# Substitutions in a minibinder against a CBS domain-containing protein

The target is a CBS domain-containing protein from Thermodesulfobacteriales, or possibly one domain of it. The site spans exposed strands, a helix face and neighboring loops.

Target sequence: MKDLTQIKVNEVMSRTLITVDIDTTFEEIIKTFNESKVHALIVIGPGGEFMGVLSHSDVIKGLKEYGPKIFDLVAEDLMYPKPYSIDPNANLKEAAAIMIKNKVHRLLVISSHSGKYIPVGVLSATDIIRVIAGS

Starting binder, 71 residues: MLEISRELAESLVEGYKNGKDIIDKELDGLLYRVEVDEDEDGDYFSISAYELSSKAKYKILYYLFASELDR

A model of the two together, with the target as the first chain:
Amino acid sequence: MKDLTQIKVNEVMSRTLITVDIDTTFEEIIKTFNESKVHALIVIGPGGEFMGVLSHSDVIKGLKEYGPKIFDLVAEDLMYPKPYSIDPNANLKEAAAIMIKNKVHRLLVISSHSGKYIPVGVLSATDIIRVIAGS
Amino acid sequence: MLEISRELAESLVEGYKNGKDIIDKELDGLLYRVEVDEDEDGDYFSISAYELSSKAKYKILYYLFASELDR
């Protein structure tokens, strides 16, 4: 059995990010989901900084809340700005603890670099399970 | 398949180093671009990909830090 304290988040995380800008319109968001087939988008600010996460669930909540007016909204209006996150140099035991404590199965991986928060990856419970199963 | 493998990312960074500046490399209908951000905490490479013919305006991003490329 692998020791999860010896494996860093950045060794396991998914590094491919699908991103949109904070002013991306709802129409373009839907087009992006349809074309990219991802479940969540990373919302990026003007300087490349992390702003939020926008999932299929956020779209559905937005449709329920705004109805047709959703077509006047942008990513910043619809996104969730404070997903649970972890540093890329943290270990997998720490990651699992955050997931369990907060009842989430994904963490955004954020690196603080020269005063900016750079979204470098996403870590899922499945990623941790694969490490355990592949040991 | 909308995923950049570590192997592809490292290959693109190696090509960038040999070509020096921002490069555009077309592969499988996507345009890849590598940029370096020089930083006092260490340099990092951002690799972006997007469809040349698509009207949709999203980017695929992948980051590698120079420290991750040590031998």

Binder strand 4 pairs with target L17 and T19, near target R15, T16 and I18. One binder loop meets the helix bearing target E28, K31, T32 and E35, and another reaches target H113 and S114.

All structures and binding changes here are computational predictions, not observations. Each design is compared with its parent, the best design so far. Residues belong to the binder unless marked as the target's.

## Design 1: D41->Q, Y58->Q, L64->F

Should I expect these substitutions to boost binding?

Result: No, a decline is predicted. In the parent, loop residue D41 contacts target H113 and S114, Y58 rests on target I18 and T32, and L64 in strand 4 grazes target R15. Losing the Y58 ring may uncover a nonpolar patch, but the variant cannot be placed reliably and no substitution is isolated. The parent stays.

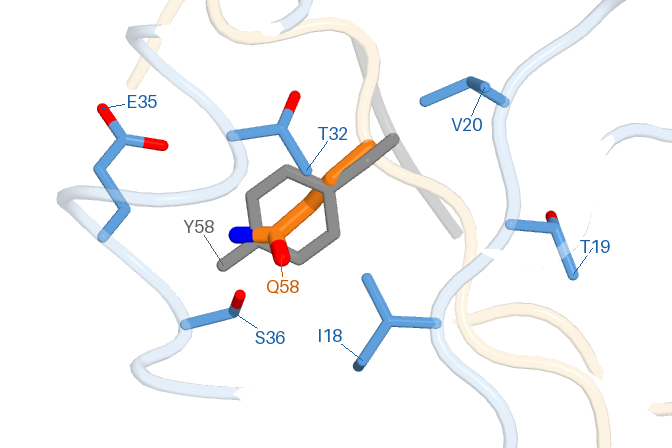
Y58->Q near target I18, T32, E35 and S36, with the old side chain gray, the new one orange and target residues blue. These views use one predicted model apiece and draw its polar contacts as dashes; the text goes by what most predictions agree on, which may be fewer bonds.

## Design 2: Y62->K, L64->I, F65->Y

How does this variant compare with the parent in affinity?

Result: It is predicted to fall short. Along the parent's strand 4, Y62 lies against target R15, L64 brushes it, and F65 meets target S111, H113 and V120. The new arrangement is uncertain. Lysine could repel the arginine, or the added hydroxyl at 65 could fit poorly. None of the substitutions is kept.

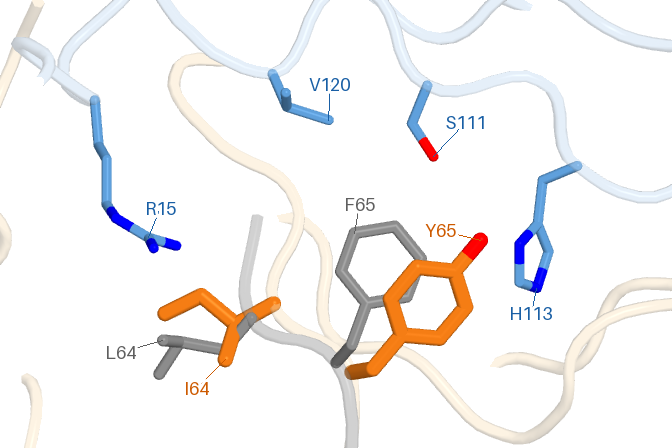
F65->Y and L64->I laid onto the parent's pose, with target R15, S111, H113 and V120.

## Design 3: D37->S, S53->F, K55->D

Does this variant hold on to the target more tightly?

Result: Yes, according to the prediction. Loop residue K55 only skims target E28 and K31, whereas D55 forms a salt bridge with that lysine. Positions 37 and 53 make no steady contact before or after, and S54 and A56 lose their contacts with the target helix. The charge reversal is a plausible cause, though not tested alone. This design becomes the parent.

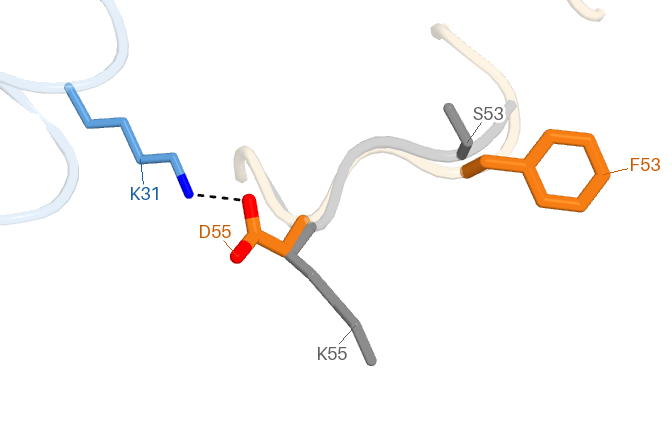
K55->D and S53->F, with target K31.

## Design 4: L2->I, D41->E, Y44->L

True or false: this variant would outperform the parent in binding.

Result: True, as modelled. In strand 3, L44 keeps tyrosine's contacts with target H113 and I118. E41 gives up target H113 and I2 remains peripheral, while S37 gains hydrogen bonds to that histidine and F65 loses touch with it. The smaller leucine may let this region settle differently, but its share is unknown. All three substitutions carry forward.

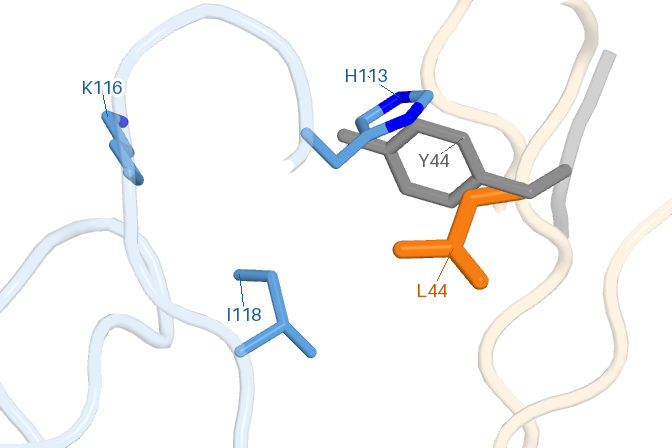
Y44->L beside target H113, K116 and I118.

## Design 5: M1->Y, S37->N, L44->S

If I introduce these substitutions, does binding go down?

Result: Yes, predicted binding drops sharply. In the parent, terminal M1 touches target V38, S37 in strand 2 hydrogen-bonds to target H113, and L44 covers target H113 and I118. No dependable complex emerges for the variant. Serine may offer too little nonpolar surface at 44, although either larger replacement could also interfere. The parent stays.

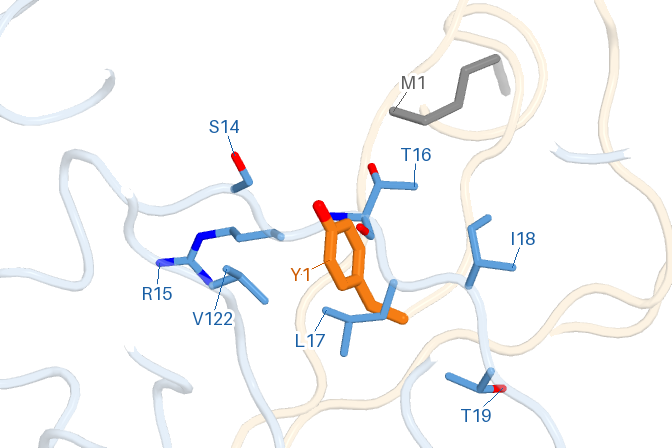
M1->Y laid onto the parent's pose, with target S14 through T19 and V122.

## Design 6: K57->A

Is this variant better, worse or the same for binding?

Result: Far worse, by prediction. Loop residue K57 leans against target E28 and hydrogen-bonds to it through the backbone. Alanine retains that backbone, yet the variant finds no reliable position. This suggests that lysine's length or positive charge matters beside the glutamate. K57 is retained.

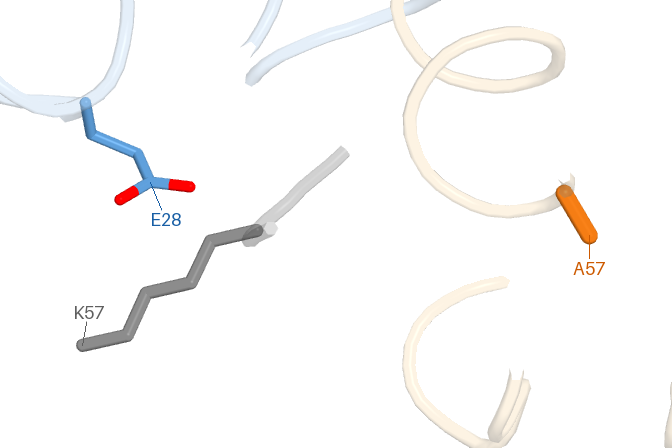
K57->A laid onto the parent's pose, with target E28.

## Design 7: R6->E, Y62->D

Should I expect this pair to strengthen binding?

Result: No, expect a steep decline. In the parent, R6 in helix 1 sits near the like-charged target R15, and Y62 lies against that arginine. Acidic replacements look complementary, but yield no trustworthy complex. Losing the aromatic surface may outweigh any charge benefit. Both substitutions are dropped.

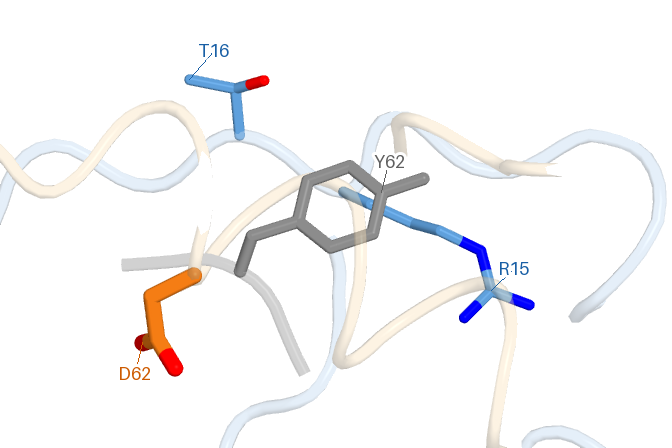
Y62->D laid onto the parent's pose, with target R15 and T16.

## Design 8: K59->R, I60->Q, L64->S

How does this variant's affinity compare with the parent's?

Result: Its computed affinity falls far short. In the parent's strand 4, K59 pairs backbones with target T19, I60 rests on target I18, and L64 grazes target R15. The variant's contacts are uncertain. Making two hydrophobic residues polar could weaken the interface or the strand itself. The parent stays.

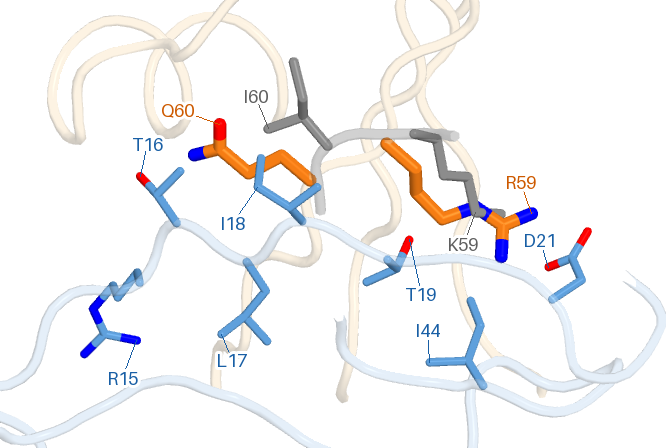
K59->R and I60->Q, with target R15 through T19, D21 and I44.

## Design 9: D39->G

Does this variant grip the target more tightly?

Result: Seemingly not; its modelled grip stays similar. Loop residue D39 hydrogen-bonds to target H113 and S114, while glycine hardly reaches either. Those bonds may bring little net benefit, perhaps because water can replace them. The parent keeps D39.

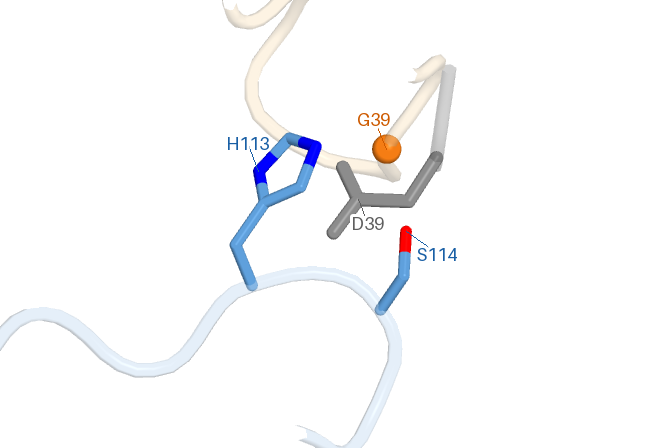
D39->G beside target H113 and S114.

## Design 10: L44->H, D55->Q, I60->F

True or false: this variant would bind better than the parent.

Result: False, it is predicted to underperform. H44 loses target I118 and only skims target H113, to which S37 no longer hydrogen-bonds. Q55 removes the negative charge near target K31. F60 keeps target I18 and adds target T16, but this and other new contacts apparently do not compensate. The parent stays.

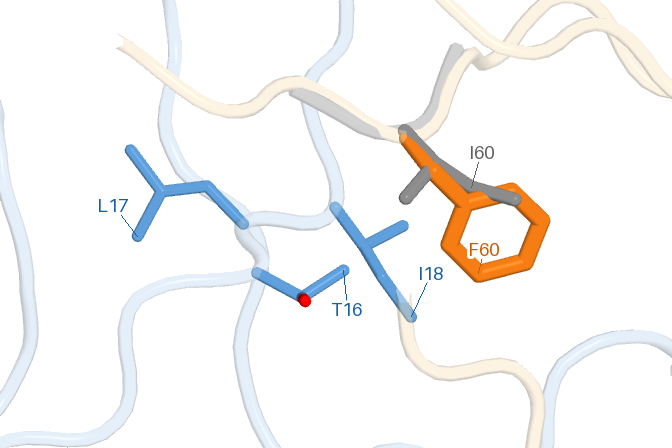
I60->F beside target T16, L17 and I18.

## Design 11: L44->Y, L61->I

If I make these two substitutions, does binding go down?

Result: Yes, it drops in the prediction. Y44 still contacts target H113 and I118, and I61 in strand 4 preserves backbone pairing with target L17 and contact with target T19. These unchanged contacts do not explain the decline. Nearby, target H113 loses its bonds to binder S37 while gaining binder G42 and F65 as partners. Neither substitution is kept.

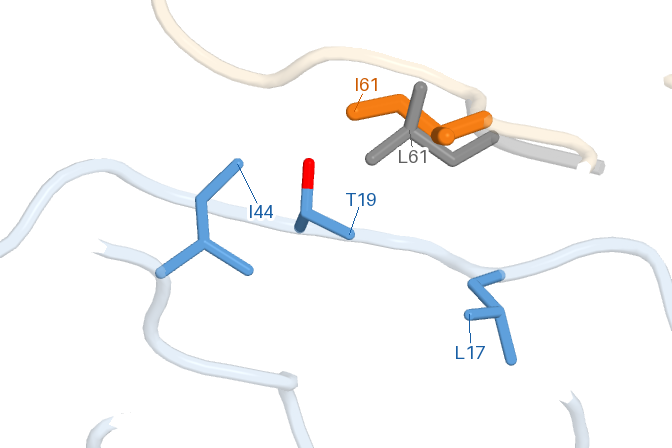
L61->I with target L17, T19 and I44.

## Design 12: L52->I

Is this variant a better, worse or equal binder?

Result: Better, as computed. Neither side chain at this loop position touches the target steadily. Elsewhere, L61 reaches target I44, Y63 hydrogen-bonds to the backbone of target G48, and F65 regains target H113, while S37 loses its bonds there. Isoleucine branches closer to the backbone and may act indirectly by reshaping the loop. This design becomes the parent.

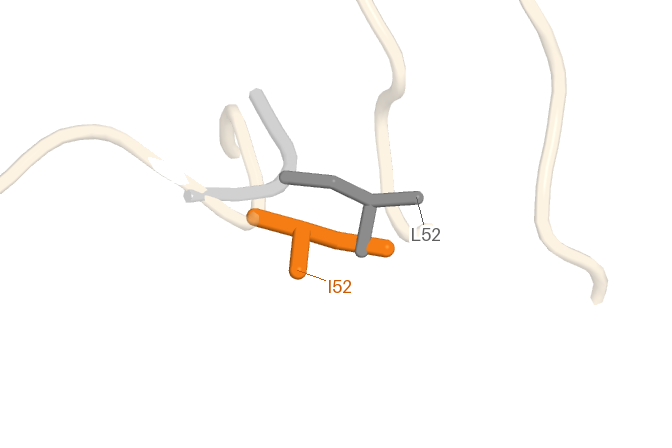
L52->I, with no target residue close enough to be drawn.

## Design 13: K25->I, F65->W

Should I expect these substitutions to improve binding?

Result: Yes, a boost is predicted. Position 25 in strand 1 has no steady target contact either way. F65 meets target S111, H113 and V120, whereas W65 keeps only the histidine, which its broader ring may suit. Meanwhile M1 reaches target K37 and I2 pairs backbones with target S36, although the new L61 and Y63 contacts disappear. Neither substitution can be credited alone, and both carry forward.

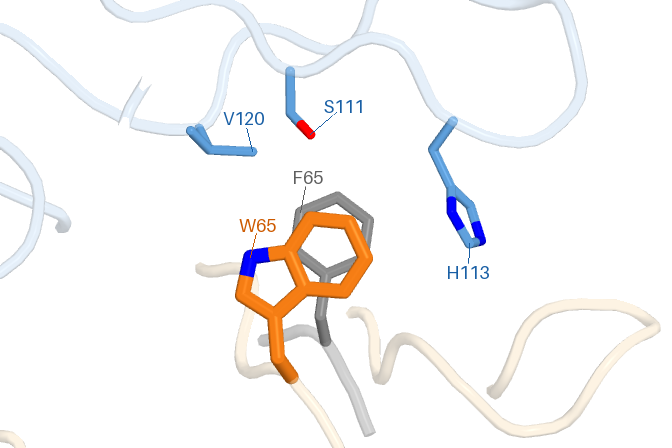
F65->W beside target S111, H113 and V120.

## Design 14: I60->V, Y62->E

How does this variant measure up to the parent in affinity?

Result: It is expected to fall far short. V60 still touches target I18, and E62 keeps target R15 while adding a hydrogen bond to target T16. However, M1 and I2 let go of target K37 and S36. The smaller valine and the missing ring may bury less surface despite keeping their partners. The parent stays.

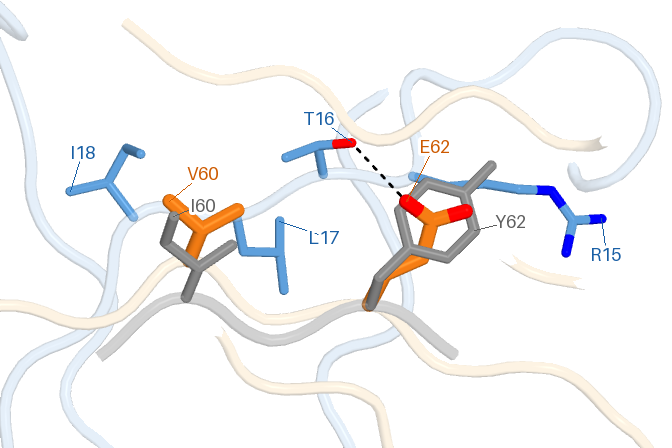
I60->V and Y62->E along target R15, T16, L17 and I18.

## Design 15: I4->T

Does this variant hold the target more firmly?

Result: Seemingly not; its predicted grip loosens greatly. I4, in the N-terminal loop, makes a backbone hydrogen bond to target T16, which T4 merely brushes. M1 also loses target K37, and I2 its backbone pairing with target S36. Isoleucine's hydrophobic bulk probably helps position this segment. I4 is retained.

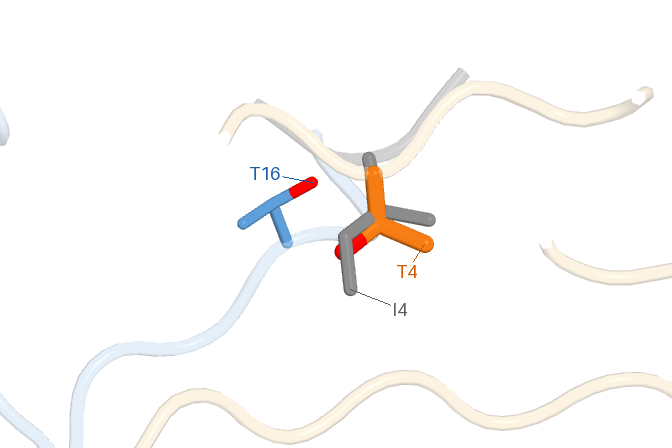
I4->T beside target T16.

## Design 16: E3->Q, W65->Q

True or false: this variant would outdo the parent in binding.

Result: False, it underperforms in the model. Loop residue Q3 turns a glancing contact with target T16 into a hydrogen bond. Q65 leaves target H113 and only skims target P88 and S111, and the N-terminus releases target S36 and K37. Losing the ring plausibly costs more than the new bond returns. The parent stays.

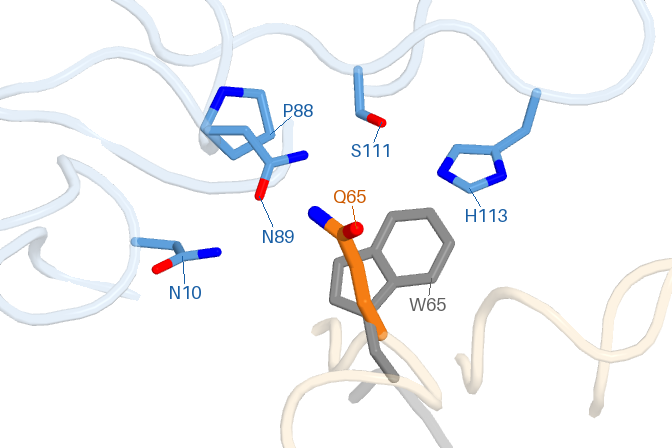
W65->Q with target N10, P88, N89, S111 and H113.

## Design 17: L64->R

If I introduce L64->R, does binding go down?

Result: Yes, computed binding drops. Leucine lightly touches target R15, while arginine puts a like charge beside it, so repulsion is a reasonable inference. Contacts also shift elsewhere: S54 gains a hydrogen bond to target E35, but D55 approaches that same acid and I2 loses its pairing with target S36. L64 is retained.

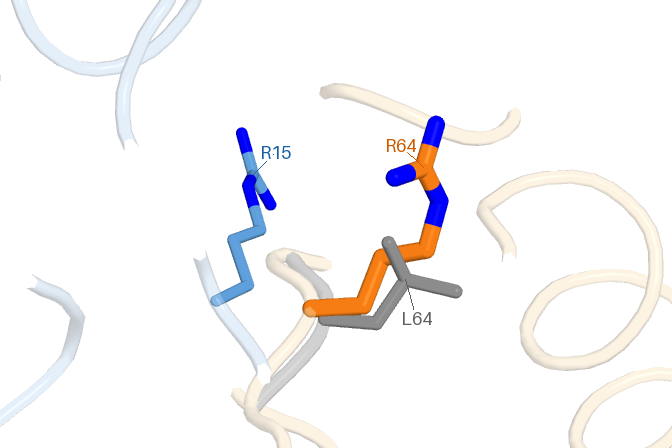
L64->R beside target R15.

## The resulting binder

Design 13 is the best overall, with a confidently modelled interface and far better predicted binding than the start. It carries L2->I, K25->I, D37->S, D41->E, Y44->L, L52->I, S53->F, K55->D and F65->W.

Final sequence: MIEISRELAESLVEGYKNGKDIIDIELDGLLYRVEVSEDEEGDLFSISAYEIFSDAKYKILYYLWASELDR

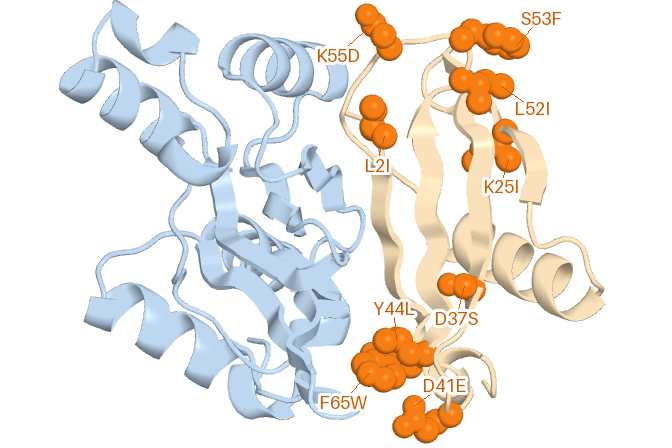
The final complex, with the target pale blue, the binder pale orange and side chains that differ from the start as orange spheres.

## What this target wants from a binder

The predictions favor a strand whose positions 59 and 61 pair backbones with target T19 and L17. Around it they favor nonpolar and aromatic side chains: Y58 and I60 over target I18, Y62 against target R15, Y63 on target I118 and V120, and L44 and W65 at target H113. Most of these preferences come from combined substitutions, and Y63 is never varied.

At the target helix, the predictions favor lysine at 57 beside target E28 and, less certainly, aspartate at 55 opposite target K31. Isoleucine is preferred at 4 and 52, probably for positioning the loops, while the D39 side chain appears dispensable.

They disfavor threonine at 4, alanine at 57 and arginine at 64. Every design with a charged replacement for Y62 also fares worse, as does every one that replaces I60. An added hydrogen bond or an opposite charge does not by itself ensure better predicted binding.